Nanobody design against sporulation protein YqfC

The starting design is a 124-residue nanobody (VHH) that sits against YqfC, a protein from the Terrabacteria group, mainly through its CDR2 and CDR3 loops. All structures and binding effects described here come from computation, with none measured in a laboratory. Numbering runs sequentially along each chain rather than following an antibody scheme.

Target sequence: MKKVKGFFSKVNEVKDEMFLNVEKITILNRKQVFIQNYDEVEEIKEEYIKLRNIVVTGKLLRIKTIIKYFLEIVGDIEDIKLLGDKNE

Starting design: QVQLQESGGGLVQTGGSLRLSCKASGRTDGVYVMAWSRQAPGKQREFVASIFLLIGYAYYSGSVKGRFTVSRDNAKETVYLQMNDLKPEDSAVYYCAAGGGGTDPLIIEEYNYWGRGTQVTVSS

Co-folded model of the target and the binder:
Amino acid sequence: MKKVKGFFSKVNEVKDEMFLNVEKITILNRKQVFIQNYDEVEEIKEEYIKLRNIVVTGKLLRIKTIIKYFLEIVGDIEDIKLLGDKNE
Amino acid sequence: QVQLQESGGGLVQTGGSLRLSCKASGRTDGVYVMAWSRQAPGKQREFVASIFLLIGYAYYSGSVKGRFTVSRDNAKETVYLQMNDLKPEDSAVYYCAAGGGGTDPLIIEEYNYWGRGTQVTVSS
């Protein structure tokens, strides 16, 4: 089975208005987390992957896909913490 | 439509160092991850290291972790493999690979483009 090049190619990276500033988190079978319009990746460990506004916790975690508007994390997903507003 | 050219291989003594380079050319705007693999005579090709070009984060096989460092220079469309503390078992043809967004960086079979390889020989 051939791999699809560029899940979000440059030609198709122009987002329509429905995806602008919308963070979408999809969790499949406790094994995959997809994050559309993710914020900055701050730390990557097998036990957790931290974004500015989200912490994904589990075991054997790693990034499988990272492109400009899309992040895929794989492993054994145990917890997803949504970090609240900054001290405001 | 992506061409990869490795360089920097050669003969080195045990404990020595080499730096490999892989220059990407052609339609490189769809390349999001690059990797190094190696194949010794009579053995299966094995994953060595990979790097996401967007964020510079790297993965390593257990056999090279701590001794090898992969890095990238996006402006030159080049990735490097710094190999330190080389051992005879590191002797192999080293291949550069490139993949699009969705390529699992740890699975060499998922990479779409491959270079011709460069020989690294580590003498006792």
């Amino acid at each position: 089975m051939k791999k699809v090049k560029g899940f979000f190619s440059k030609v198709n990276e122009v987002k329509d208005e429905m995806f602008l500033n919308v963070e979408k988190i999809t969790i499949l079978n406790r094994k995959q987390v997809f994050i559309q319009n993710y914020d900055e990746v701050e730390e990557i460990k097998e036990e957790y992957i931290k974004l500015r506004n989200i912490v994904v916790t589990g075991k054997l975690l790693r990034i499988k896909t990272i492109i400009k508007y899309f992040l895929e994390i794989v492993g054994d997903i145990e917890d997803i913490k949504l970090l609240g507003d900054k001290n405001e | 439509q992506v061409q990869l050219q490795e360089s920097g291989g050669g003969l080195v003594q045990t404990g020595g160092s080499l730096r490999l380079s892989c220059k990407a050319s052609g339609r490189t705007d769809g390349v999001y991850v690059m990797a190094w693999s190696r194949q010794a005579p009579g053995k299966q090709r094995e994953f060595v290291a990979s790097i996401f070009l967007l964020i510079g984060y790297a993965y390593y096989s257990g056999s090279v972790k701590g001794r090898f460092t992969v890095s990238r220079d996006n402006a030159k469309e080049t990735v490097y493999l710094q190999m330190n503390d080389l051992k005879p078992e590191d002797s192999a043809v080293y291949y550069c690979a490139a993949g699009g967004g969705g390529t699992d960086p740890l699975i060499i079979e998922e990479y779409n483009y491959w270079g011709r390889g460069t020989q690294v020989t580590v003498s006792s």

Most contacts fall on the target strand spanning R62 to I67. In CDR2, F52 rests on target I63, K64 and I66, L54 on I66 and I67, I55 on I66, and Y57 on the separate strand residue I44. Binder Y59 lies against target R62 and hydrogen-bonds to the I63 backbone. In CDR3, D104 forms a salt bridge with target R62, D104 and P105 touch K64, and L106 meets R62. CDR1 places D29 against target K10 and Y32 against I67. Each variant is compared with the working design, the best so far.

Variant 1. With G102Y, predicted binding to the target improves. The CDR3 glycine only grazes target K64 and T65, whereas tyrosine lies against T65 and F70. The ring probably helps by covering surface that a residue with no side chain leaves open. G102Y enters the working design.

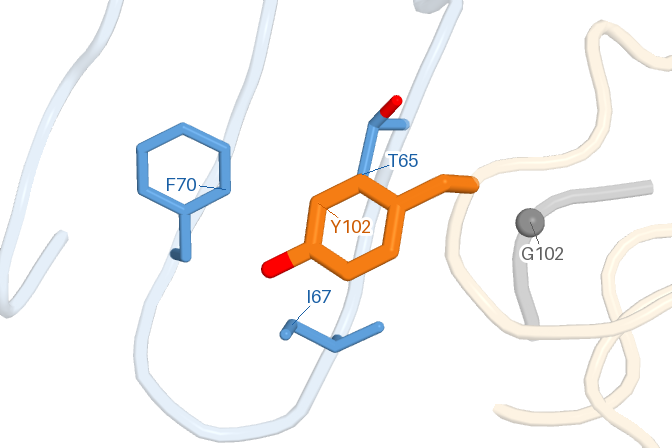
G102Y near target T65, I67 and F70, with the old residue in gray, the new side chain in orange and target residues in blue. Dashes in these pictures mark polar contacts in a single prediction; the discussion ignores those that don't recur across predictions.

Variant 2. The model suggests that Y32S+L53R+Y102S leaves the interface about as strong as before. Serine at CDR1 position 32 gives up packing on target F8 and I67, and arginine at CDR2 position 53 loses leucine's contacts with F7 and F8. Binder S102 no longer packs against target T65 and F70, but neighboring G101 gains a backbone hydrogen bond to T65. That bond may offset the lost packing, though the effects cannot be separated. The working design is unchanged.

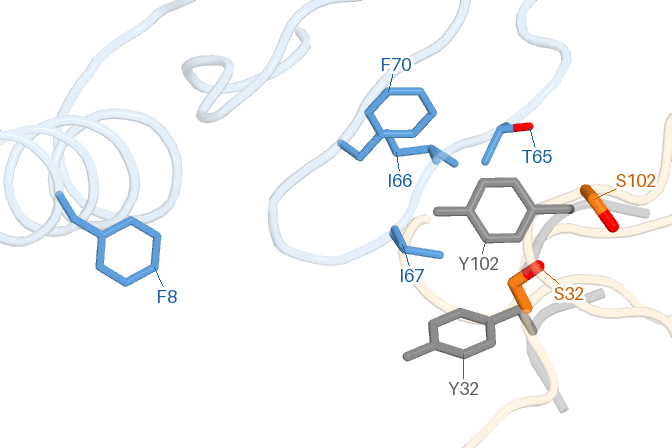
Y102S and Y32S with target F8, T65, I66, I67 and F70.

Variant 3. In the modelled complex, L54N binds more favorably than the working design. This CDR2 leucine touches target F8, I66 and I67; asparagine instead hydrogen-bonds to the I66 backbone. Binder Y102 also picks up target I67, while F52 loses K64. An exposed strand backbone offers polar groups that leucine cannot satisfy, which may explain why an amide suits this otherwise greasy spot. L54N is carried forward.

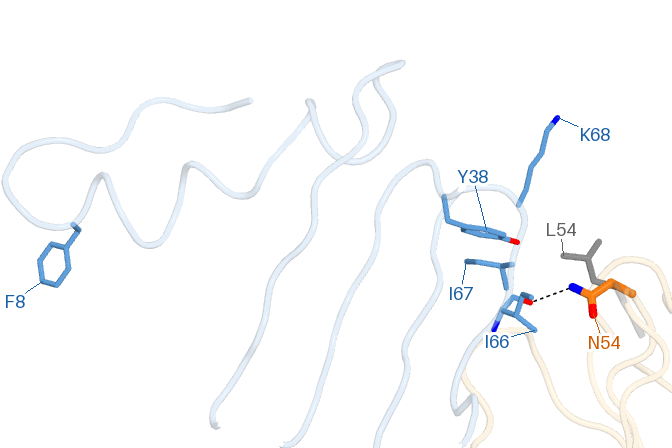
L54N with target F8, Y38, I66, I67 and K68.

Variant 4. For L106I, the model expects binding to hold. The pose shifts, but both isomers rest against target R62 from CDR3. Either branching pattern seems able to cover the arginine's hydrocarbon stem. The working design keeps leucine.

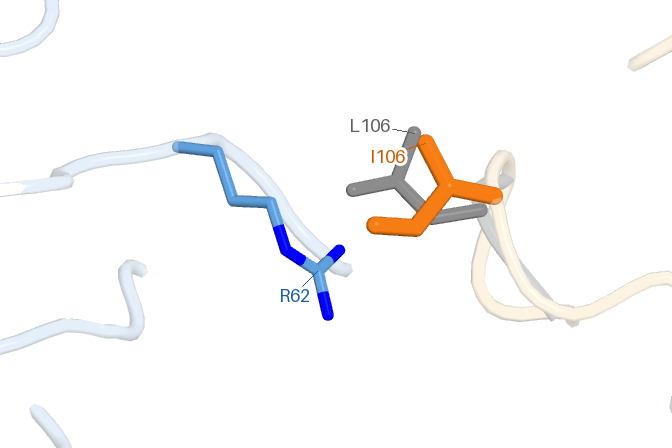
L106I beside target R62, with the old binder laid onto the new pose.

Variant 5. Once G100E is introduced, the nanobody becomes a much weaker predicted binder. The pose moves, yet neither residue at this CDR3 position holds a lasting contact with the target, so contacts do not explain the loss. The loop may need glycine's backbone freedom, or may accommodate a charge poorly. Glycine stays.

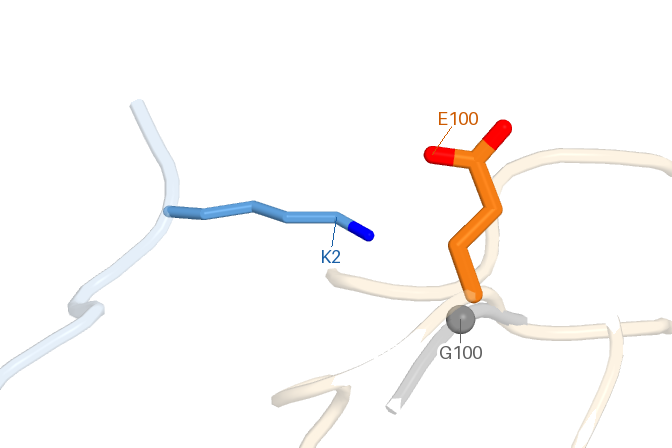
G100E and target K2, with the old binder laid onto the new pose.

Variant 6. The computed outcome of I55M is a loss of binding. Both side chains reach from CDR2 to target I66, so the partner is the same. Isoleucine's compact shape may fit there better than a long, flexible methionine. The substitution is dropped.

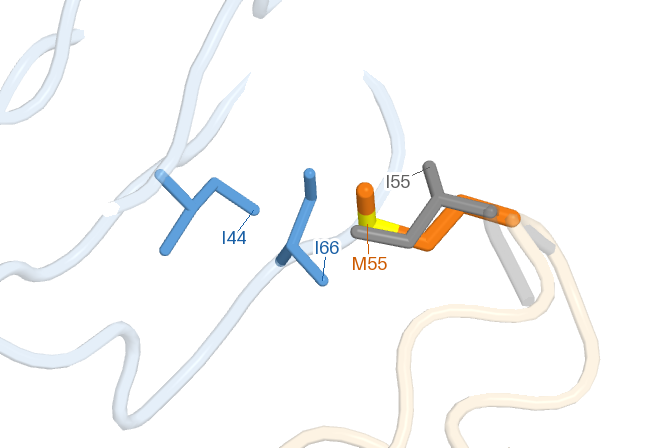
I55M with target I44 and I66.

Variant 7. With Y102H, predicted binding gets worse. Tyrosine spans target T65, I67 and F70, while histidine retains only F70. The smaller, more polar ring probably covers this patch less well, and the compensating G101 hydrogen bond seen in variant 2 does not appear. Tyrosine stays.

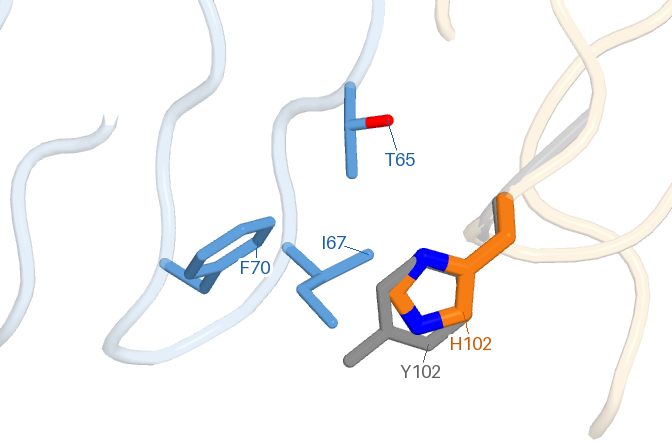
Y102H with target T65, I67 and F70.

Variant 8. The model indicates that F52L+G100E+T103I weakens the interface severely. No reliable bound arrangement emerges, so the new contacts cannot be read. In the working design, F52 covers target I63 and I66, T103 just brushes K64, and G100 has no persistent partner. G100E alone is already very damaging and could account for the result, leaving the other two substitutions unjudged. None is kept.

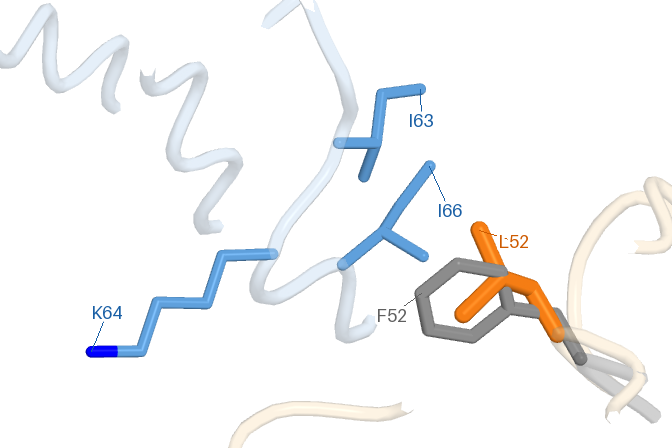
F52L with target I63, K64 and I66.

Variant 9. In the modelled complex, I55L binds less favorably than the working design. Leucine keeps target I66 and even adds I44, so the extra contact is no guide to the outcome. Taken with methionine, this suggests a preference for isoleucine's shape, perhaps because branching next to the backbone steadies CDR2. Isoleucine stays.

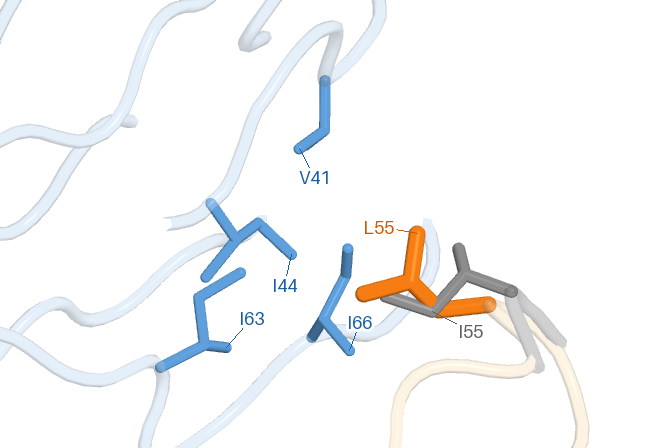
I55L with target V41, I44, I63 and I66.

Variant 10. For N54L+T103W+L106Y, the model expects binding to fall sharply. Binder position 54 trades its hydrogen bond to the target I66 backbone for packing on I66 and I67. The large W103 still only skims target K64, and Y106 remains on R62. In the shifted pose, binder Y32 reaches target K68, F52 regains K64 and G101 hydrogen-bonds to T65, but Y102 leaves T65 and F70. Undoing variant 3 likely contributes, and two bulky additions may disturb CDR3. All three are discarded.

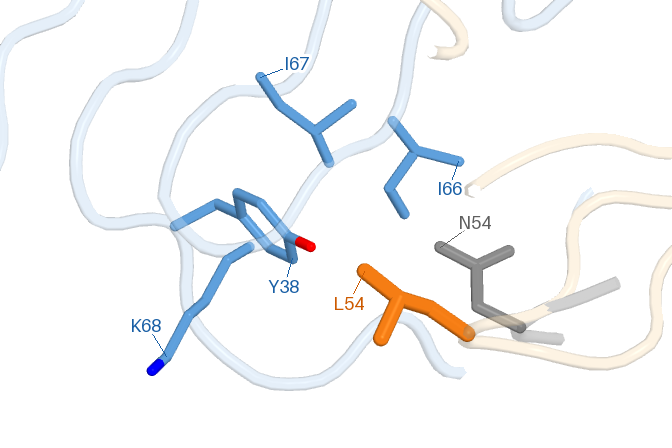
N54L with target Y38, I66, I67 and K68.

Variant 11. Once Y57I is introduced, the nanobody is predicted to bind more weakly. This CDR2 position still meets target I44, though the pose shifts. A flat ring may cover that isoleucine better than a shorter, branched side chain can. The working design keeps tyrosine.

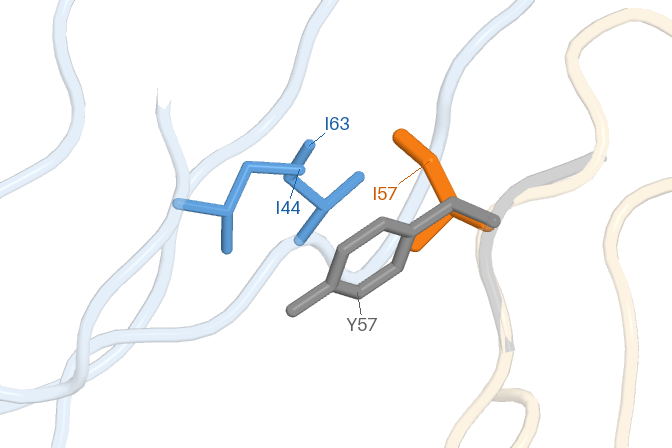
Y57I with target I44 and I63, the old binder laid onto the new pose.

Variant 12. The computed outcome of Y57F+P105V+L106I is a gain in binding. Binder F57 keeps a ring on target I44, and I106 stays on R62. Where proline simply leans on target K64, V105 forms a backbone-to-backbone hydrogen bond with it. The pose adjusts, with binder F52 adding target K64 and T65 while Y102 loses T65. Valine has the backbone NH that proline lacks and suits strand geometry, making it a plausible source of the gain. L106I was neutral alone, but neither of the others is isolated. All three join the working design.

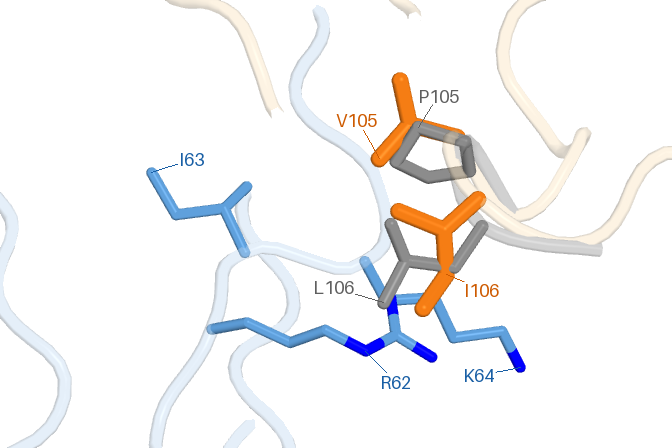
P105V and L106I with target R62, I63 and K64, the old binder laid onto the new pose.

Variant 13. With Y59I, predicted binding gets far worse, and the model cannot place the nanobody with confidence. The CDR2 tyrosine both lies against target R62 and hydrogen-bonds to the I63 backbone. Isoleucine has neither its reach nor its hydroxyl, so it probably cannot do both jobs. Tyrosine is retained.

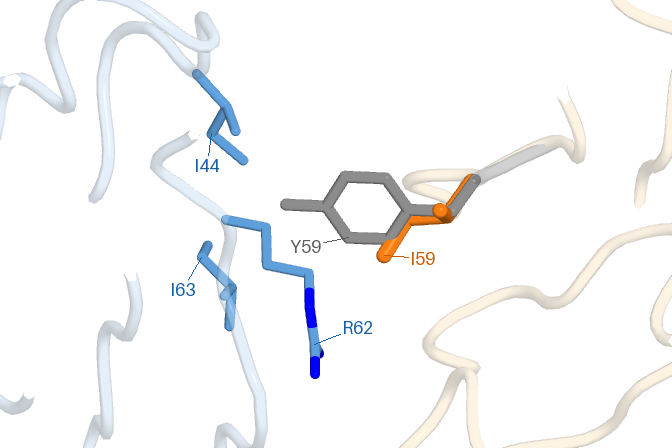
Y59I with target I44, R62 and I63, the variant laid onto the earlier design's pose.

Variant 14. The model suggests that D104Q greatly weakens the interface. The CDR3 aspartate pairs with target R62 and rests against K64; with glutamine, no dependable pose is found. A longer, neutral amide cannot form the salt bridge, and a negative charge seems important beside these two basic residues. Aspartate stays.

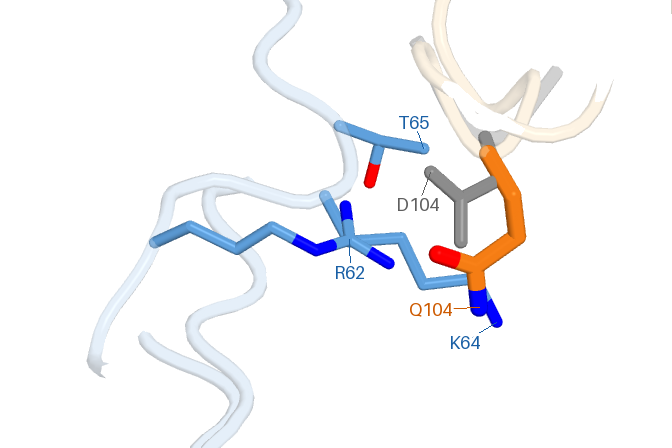
D104Q with target R62, K64 and T65, the variant laid onto the earlier design's pose.

Variant 15. In the model, Y59V binds far less favorably than the working design. As with isoleucine, the placement becomes too uncertain to interpret. Both results fit a need for tyrosine's contacts with target R62 and the I63 backbone, though they do not separate the ring's role from the hydroxyl's. Valine is discarded.

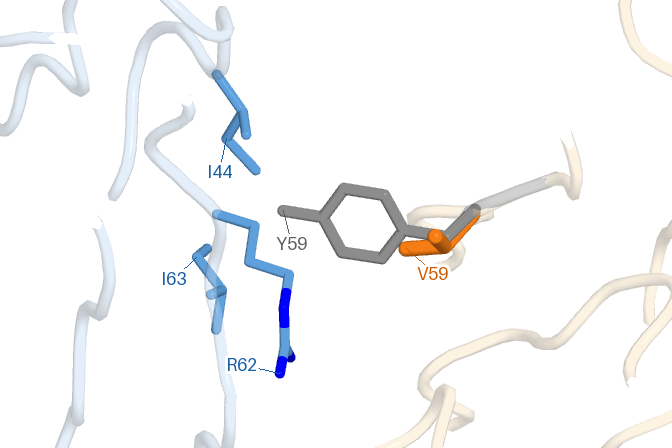
Y59V with target I44, R62 and I63, the variant laid onto the earlier design's pose.

Variant 16. For D29S, the model expects binding to stay about level. By now this CDR1 aspartate only brushes target G6 and F7, and serine has no consistent contact in the shifted pose. The position appears peripheral, with little depending on its charge. The working design is unchanged.

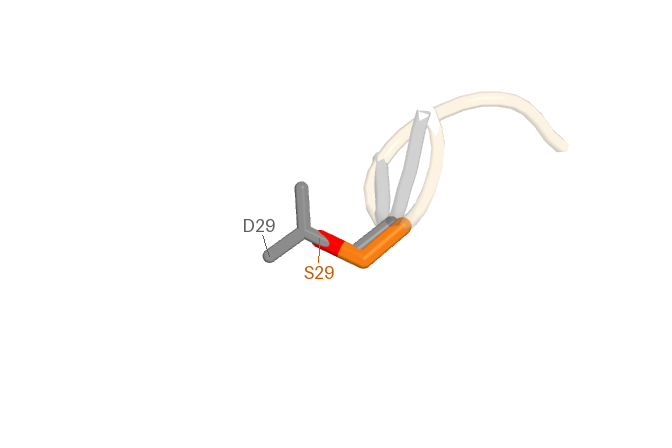
D29S, with the old binder laid onto the new pose and no target residue close enough to draw.

Variant 17. Once G30I is introduced, predicted binding is neither appreciably tighter nor weaker. Neither residue engages the target steadily from this part of CDR1, so the added hydrophobic side chain seems to have nothing to bury against. Glycine stays.

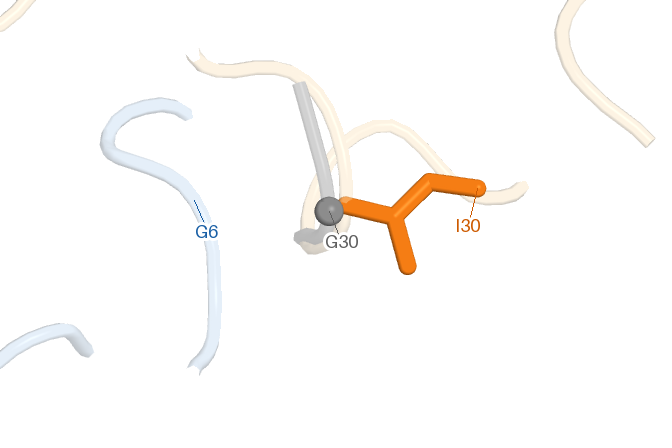
G30I near target G6, with the old binder laid onto the new pose.

Variant 18. The computed outcome of N54T+V105P+I106V is a large loss of binding. Binder T54 touches target V4 instead of hydrogen-bonding to I66, and P105 reverts to simple packing on K64. Binder V106 still meets target R62. Elsewhere, binder F52 loses target K64 and T65, while T28 gains F7 and Y102 regains T65. Losing two hydrogen bonds to the strand backbone is a likely cause, although no single substitution can be blamed. None is kept.

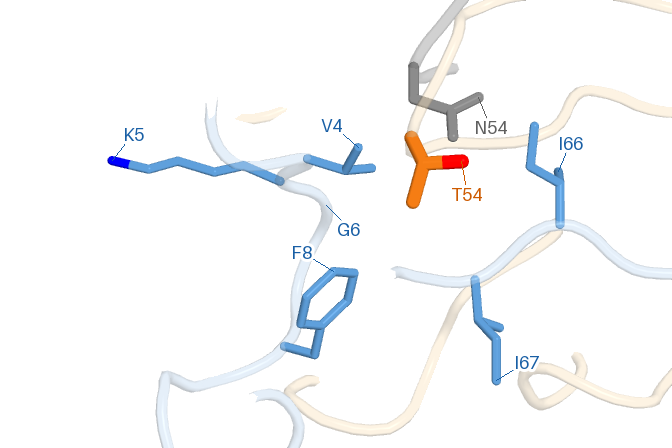
N54T with target V4, K5, G6, F8, I66 and I67.

Variant 19. With F52H, predicted binding drops steeply, and no trustworthy pose remains. The CDR2 phenylalanine lies across target I63, K64, T65 and I66, in the middle of the site. Histidine is smaller and more polar, and is probably a poor match for a surface that includes two isoleucines. Phenylalanine is retained.

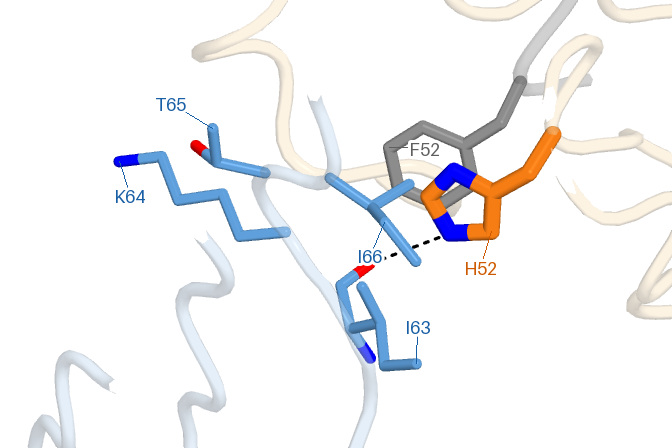
F52H with target I63, K64, T65 and I66.

The best design overall is variant 12, which carries L54N+Y57F+G102Y+P105V+L106I relative to the start. It is predicted to bind far better than the starting design, with moderate confidence in the modelled interface.

Final design: QVQLQESGGGLVQTGGSLRLSCKASGRTDGVYVMAWSRQAPGKQREFVASIFLNIGFAYYSGSVKGRFTVSRDNAKETVYLQMNDLKPEDSAVYYCAAGGGYTDVIIIEEYNYWGRGTQVTVSS

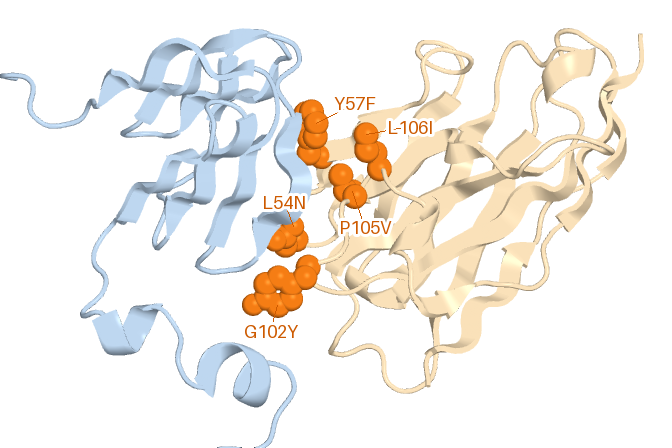
The whole final complex, with the target in pale blue, the binder in pale orange and the side chains that differ from the start as orange spheres.

The predictions favor a binder that follows the target strand from R62 to I67, satisfying its backbone while covering its side chains. Three hydrogen bonds reach that backbone: from binder Y59 to I63, from the V105 backbone to K64, and from N54 to I66. The basic end of the strand favors an acidic residue, D104, paired with target R62, alongside leucine or isoleucine at binder position 106.

For the hydrophobic surface, the predictions favor phenylalanine at binder position 52 over target I63 to I66, isoleucine at 55 against I66, and an aromatic ring at 57 on I44. Binder Y32 adds a contact with target I67. At binder position 102, tyrosine does better than glycine or histidine, although it is not among the final design's main contacts and serine is tolerated in one combination.

The changes to avoid, on these predictions, are small aliphatic residues at binder position 59, loss of the charge at 104, histidine at 52, glutamate at 100, leucine or methionine at 55, and isoleucine at 57. Combinations that give up the backbone hydrogen bonds at 54 or 105 also fare poorly, while the substitutions tried at CDR1 positions 29 and 30 make little difference.